This site on an immunity 52 family protein from Gammaproteobacteria poses a problem of mixed chemistry. Its helices and loops set greasy side chains among acidic and basic ones, so a binder must cover hydrophobic surface without burying unpaired charges. The binder is a nanobody, and both chains are numbered sequentially, without antibody-specific numbering.

Target: MRFEDGGALVAAIPDVKPIVIRVIQLAVELWPELDWCVLAPKDHYLRTKVFKDRQTVGWVGFCPHVLRAGDFPSADQLIDIPKRGTLIVSCPQVMDEGKRADVQRVAEIDIKLAELGYLPLFMN

Starting nanobody: EVQLVESGGGLVQAGESLRLSCAASGSISDFYITGWYRQPPGKQREGVAAISSRGHTEYAESVKGRFAISKANAKNTVYLQMNSLRPEDTAVYYCKVWDGLDDYWGQGTQVTVSS

Computed backbone of the complex, before any changes:
């Protein structure tokens, strides 16, 4: 599941991060078959994604594996979802795909996930 | 501006090894992602391997266990060690550096693997 083009609206809402985290947590809990869920800017998928044939963590992403914080020093948060996996918050604020630092955080996380074998192929 | 010079391509027999080099020069000092891509004859360009500024690596499934990407920080050079080469690895290999916003590509180096 992927949310697109919410960047301007999301950036305008103070305290949007806890809301996004809660929404994705709920989606993961309500859909047992959900194996990857991401909120990312639209241009990230088009221009700034590291691996075009794989998924991305985006700004806030769900990974169906237990992760170690020491493996992801660039991530803002790793939130355990018991019996399901880990929610990854890549940037402390809304990811801006025009900001080099934000894109680089996401890129380092994506490469580490791929190295671990946890970054699935993007089916389309 | 970043300029990339690839080297190390050539003609080899199946089962042999080659080492490709990608030397970066120019004004960018904080490379985060360097990758190798290849374009087989008559096919689209595909990703082969990437290495981040922190040294994390990723490989295409078709090359895992055979290819190894590494970097020499002092030389601004990224290497692709290609072992156990197969005829299917025949392609033009391109180096790319991506700094989060801009892509910089090399001109490509031909690798040909004969049976």

All structures and effects here come from computation, and none from experiment. Each mutant is built on, and compared with, the best design so far, called the parent.

## Position 33

With the parent as the baseline, valine in place of Ile33 leaves predicted affinity about level. Either side chain only grazes target Val50. The pose shifts: binder Tyr32 gains contact with target Glu108 and Ile111, while binder Arg54 loses its salt bridge to Glu108. These changes may cancel, and the parent stays.

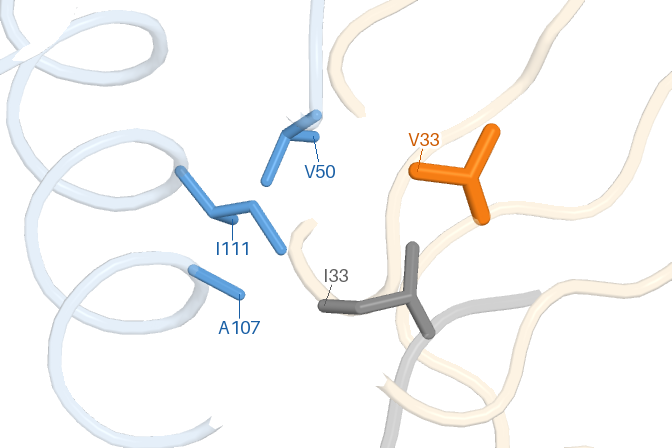
Valine (orange) in place of Ile33 (gray), with target Val50, Ala107 and Ile111 (blue). In every panel, a dashed line is a polar contact in that particular model; only those that persist from model to model count as bonds in the text.

## Position 56

Think of glutamate in place of His56 as a downgrade to predicted binding. The histidine lightly touches target Ile111 and Glu115, whereas the mutant has no reliable pose. Repulsion from Glu115 is a plausible cause.

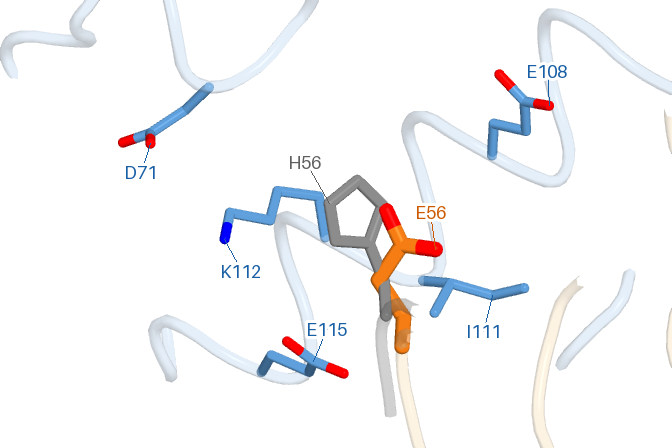
Glutamate in place of His56, with target Ile111, Lys112 and Glu115.

## Position 52

Consider arginine in place of Ser52, which worsens modelled binding. The serine sits against target Ile111, probably leaving too little room for a long, charged side chain. The mutant cannot be placed with confidence.

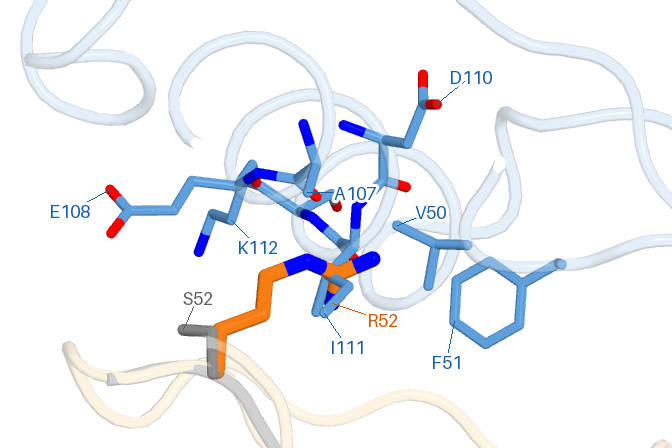
Arginine in place of Ser52, laid onto the parent's pose, with target Glu108 and Ile111.

## Positions 57 and 101

Per the model, binding moves downward with lysine in place of Thr57 and tyrosine in place of Leu101. Thr57 has no steady contact, while Leu101, in CDR3, lies against target Gly98 and Arg100. A rigid ring might fit poorly there, but the pose is uncertain and either edit could be responsible.

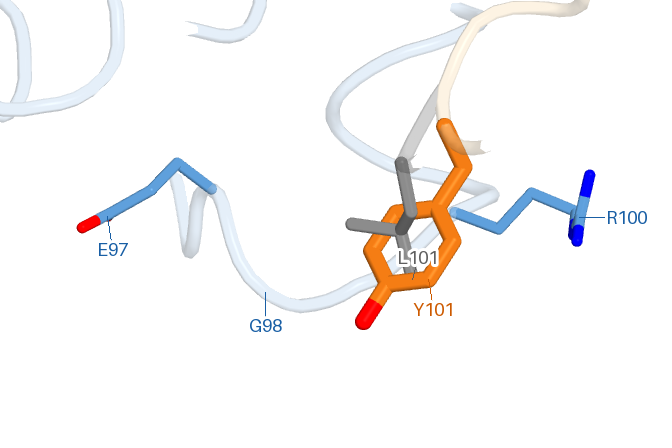
Tyrosine in place of Leu101, with target Glu97, Gly98 and Arg100.

## Positions 30, 32 and 33

Against the parent, leucine in place of both Asp30 and Tyr32, with valine in place of Ile33, lowers predicted affinity and leaves no dependable pose. Valine alone is tolerated, which casts suspicion on the leucines. Neither replaces a residue with steady target contacts, so the contacts offer no explanation.

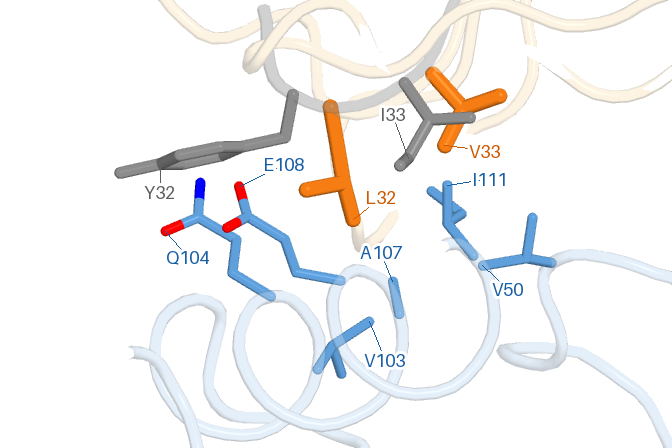
Leucine in place of Tyr32 and valine in place of Ile33, with target Val50, Gln104 and Ile111.

## Positions 53 and 101

Think of alanine in place of both Ser53 and Leu101 as a large upgrade to predicted binding. Ser53 has no steady partner, but Ala53 makes a backbone hydrogen bond to target Glu108. Ala101 gives up the leucine's packing and just brushes target His44.

Elsewhere, binder Tyr32 settles against target Arg100, and binder Ser52 and Arg54 gain hydrogen bonds to target Glu108 and Ser74, respectively. The Arg54 salt bridge to Glu108 goes, as does binder Asp99's backbone bond to target Gln104. Smaller side chains may let the loops seat better, though neither edit is tested alone. This mutant becomes the parent.

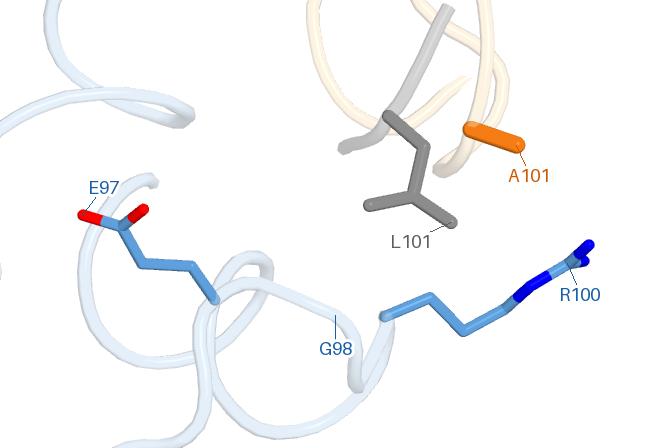
Alanine in place of Leu101, with target Glu97, Gly98 and Arg100.

## Positions 33 and 58

Consider methionine in place of Ile33 with tryptophan in place of Glu58, which sharply worsens modelled binding. In the parent, Ile33 rests on target Tyr45 and Ala107, while Glu58 lies against target Phe51 and Ala114 and forms a salt bridge with target Arg54. Tryptophan cannot replace that charge, which may be why no clear pose emerges.

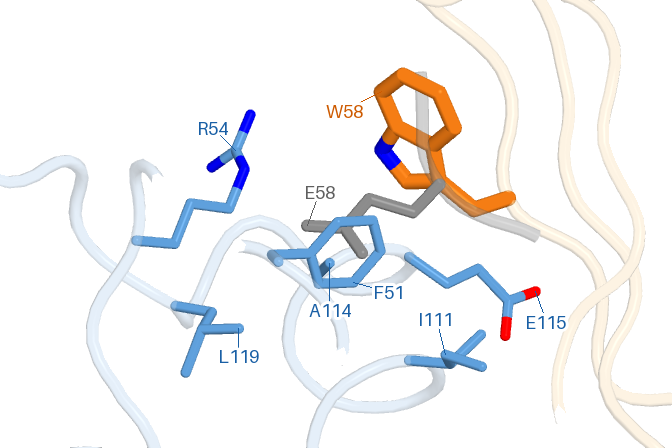
Tryptophan in place of Glu58, with target Phe51, Arg54 and Ala114.

## Positions 50, 58 and 100

Per the model, binding falls steeply with leucine in place of both Ala50 and Glu58 and aspartate in place of Gly100. The salt bridge is again removed, and leucine may crowd the spot where binder Ala50 meets target Val50. Gly100 only skims target Arg100. The pose is unresolved, and the effects cannot be separated.

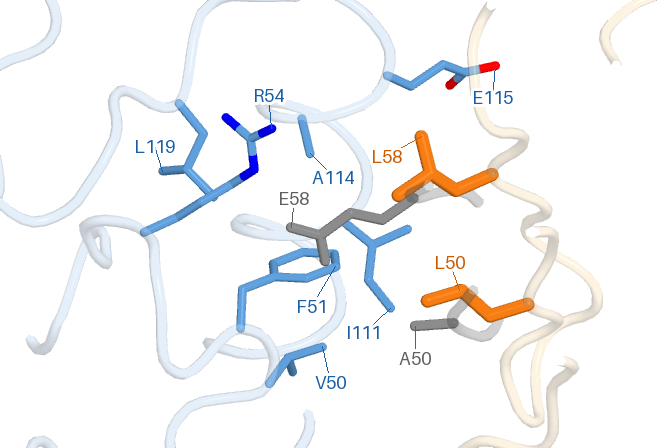
Leucine in place of Ala50 and Glu58, with target Val50, Phe51 and Arg54.

## Position 58

Relative to the parent, methionine in place of Glu58 greatly lowers predicted affinity. This single edit is enough to lose a trustworthy pose. Methionine has similar reach but no charge, so pairing with target Arg54 appears to matter more than added hydrophobicity. The tryptophan and leucine mutants fit that reading.

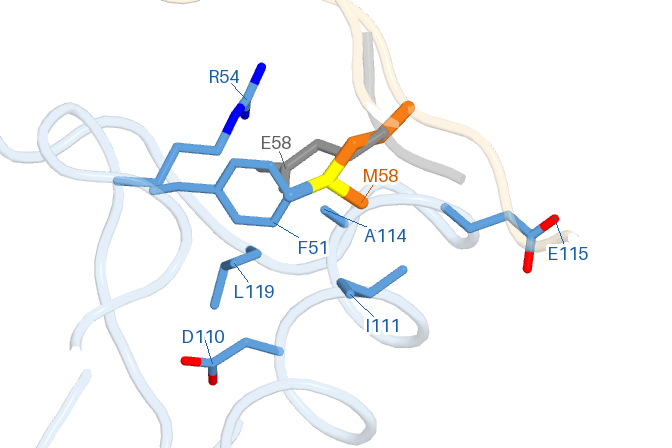
Methionine in place of Glu58, with target Phe51, Arg54 and Ala114.

## Positions 32, 52 and 59

Think of leucine in place of Tyr32, glycine in place of Ser52 and histidine in place of Tyr59 as a major downgrade to predicted binding. Tyr32 covers target Arg100 and Gln104, Ser52 bonds to target Glu108 beside Ile111, and Tyr59 has a backbone hydrogen bond to target Arg54. Losing Tyr32's ring or Ser52's hydroxyl could account for the uncertain pose.

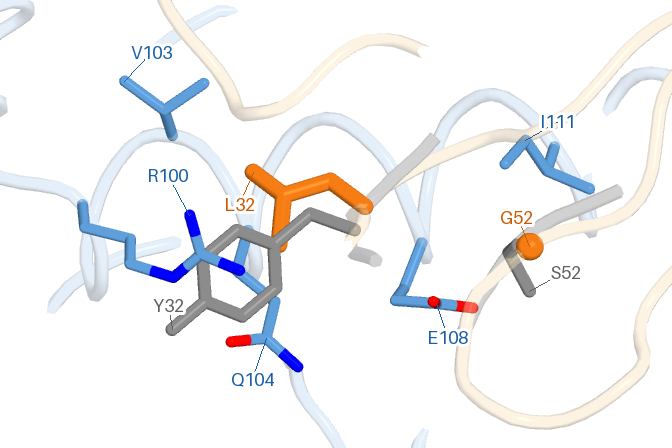
Leucine in place of Tyr32 and glycine in place of Ser52, with target Arg100, Gln104 and Glu108.

## Position 51

Consider tyrosine in place of Ile51, which makes modelled binding far worse and the pose unreliable. Ile51 has no steady target contact to explain this. It usually points into a nanobody's core, so the larger ring may distort CDR2.

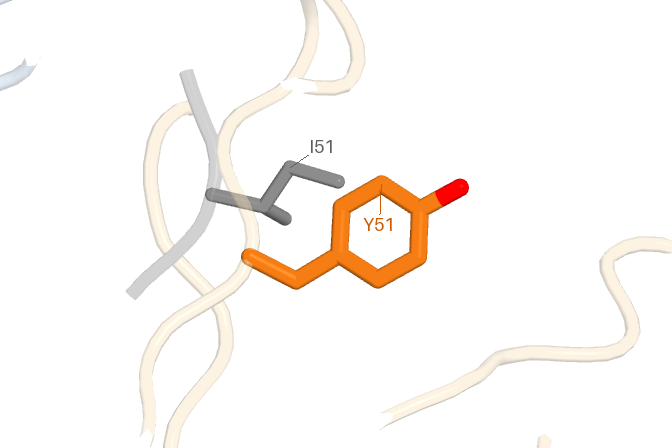
Tyrosine in place of Ile51, with no target residue close enough to draw.

## Positions 29, 33 and 57

Per the model, binding moves upward with aspartate in place of Ser29, valine in place of Ile33 and arginine in place of Thr57. Position 29 still has no steady contact. Val33 packs against target Ile111 instead of Tyr45 and Ala107. Thr57 only grazes target Ile111 and Glu115, whereas Arg57 makes a backbone hydrogen bond to Glu115, whose charge it may also complement. No edit can be singled out, and all three carry forward.

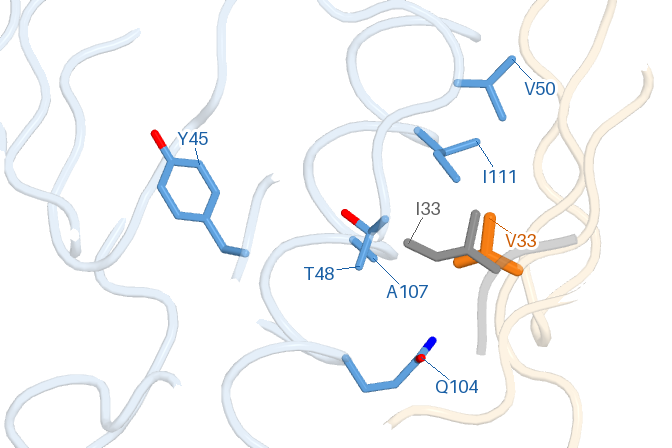
Valine in place of Ile33, with target Tyr45, Ala107 and Ile111.

## Positions 35 and 54

With the parent as the baseline, asparagine in place of Gly35 and histidine in place of Arg54 cut predicted affinity heavily, leaving no convincing pose. Binder Arg54 lies against target Pro73 and hydrogen-bonds to Ser74 and, via backbone, Glu108. Histidine may be too short for that span, while asparagine adds polar bulk near target Val50.

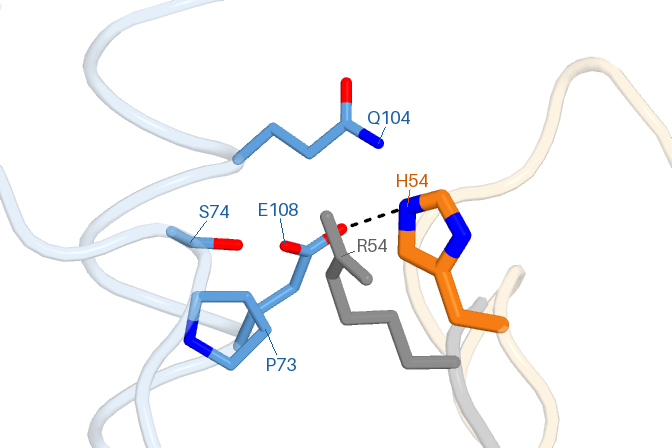
Histidine in place of Arg54, with target Pro73, Ser74 and Glu108.

## Position 98

Think of leucine in place of Trp98 as an upgrade to predicted binding. Tryptophan touches target Thr48 and Val103, and leucine keeps only Thr48. The contacts do not explain the gain, though less bulk may ease the fit. This mutant becomes the parent.

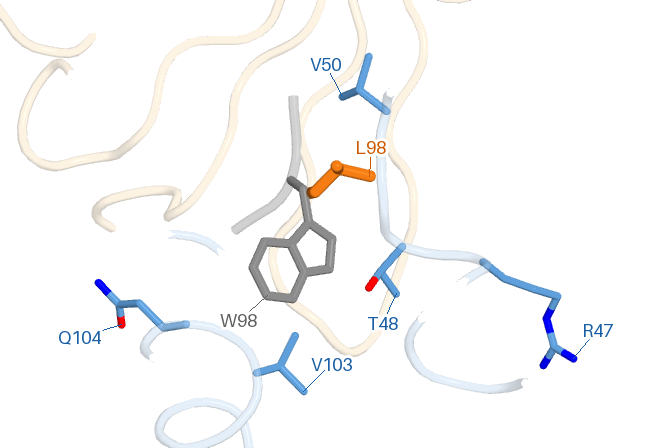
Leucine in place of Trp98, with target Thr48, Val50 and Val103.

## Positions 54, 55 and 57

Consider aspartate in place of Arg54, histidine in place of Gly55 and isoleucine in place of Arg57, which together severely worsen modelled binding. No firm pose remains. Aspartate puts negative charge where the arginine meets target Glu108, and Gly55 and Arg57 both adjoin target Glu115. Stripping positive charge from CDR2 probably suits this acidic face badly.

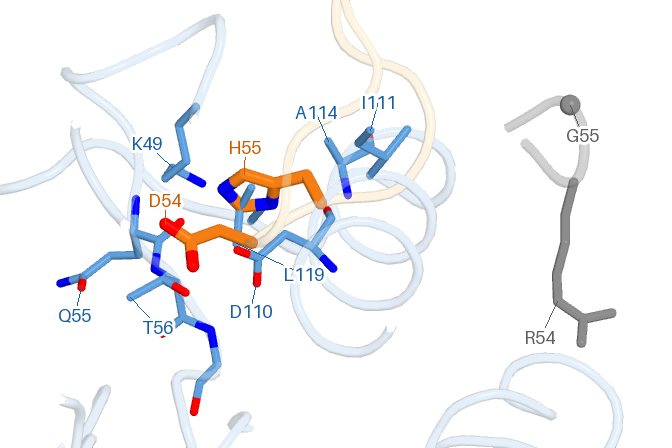
Aspartate in place of Arg54 and histidine in place of Gly55, laid onto the parent's pose, with target Asp110, Ile111 and Ala114.

## Positions 32 and 58

Per the model, binding drops a long way with asparagine in place of Tyr32 and tryptophan in place of Glu58, and the pose becomes doubtful. Tyr32 now spans target Arg100, Val103, Gln104 and Ala107, more than asparagine is likely to cover. Losing the Glu58 salt bridge could suffice, however.

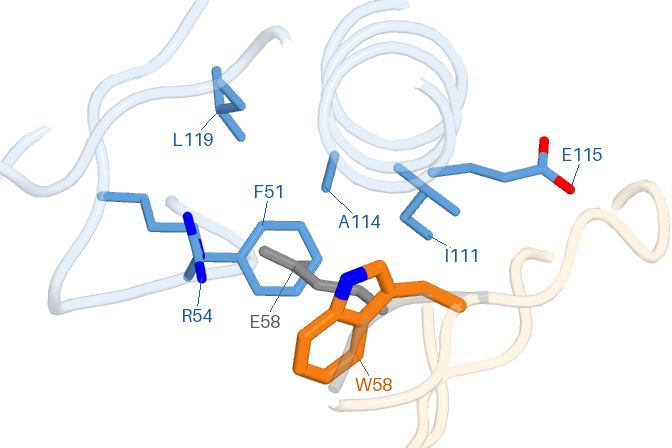
Tryptophan in place of Glu58, with target Phe51, Arg54 and Ala114.

## What the predictions favor

The best design carries Asp29, Val33, Ala53, Arg57, Leu98 and Ala101. It has a confidently modelled interface and is predicted to bind far better than the starting nanobody.

Final nanobody: EVQLVESGGGLVQAGESLRLSCAASGSIDDFYVTGWYRQPPGKQREGVAAISARGHREYAESVKGRFAISKANAKNTVYLQMNSLRPEDTAVYYCKVLDGADDYWGQGTQVTVSS

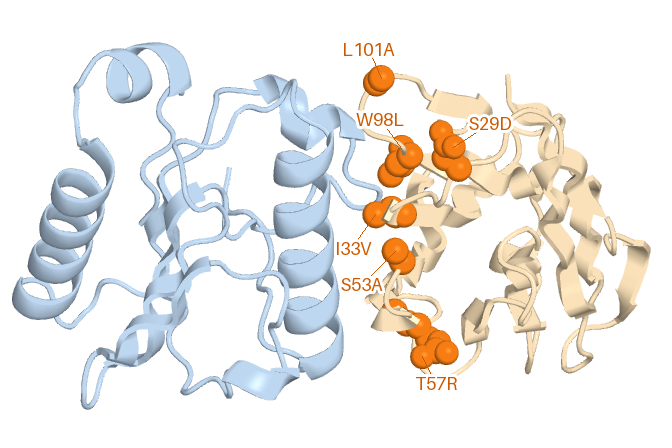
The final complex, with the target pale blue, the binder pale orange and the side chains that differ from the start as orange spheres.

The predictions favor a binder anchored by CDR2. The clearest need is an acid at position 58, facing target Arg54. A small, polar Ser52 fits beside target Glu108 and Ile111, binder Arg54 reaches target Pro73 and Ser74, and His56 and Arg57 meet target Glu115.

Around that anchor, the models favor an aromatic Tyr32 along the target helix from Arg100 to Ala107, and compact hydrophobic side chains: Val33 on target Ile111, Ala50 on target Val50 and Leu98 on target Thr48. Alanines at 53 and 101 are favored as a pair. Avoid hydrophobic replacements at 58, an acid at 56, bulk at 51 or 52 and, less certainly, shortening binder Arg54.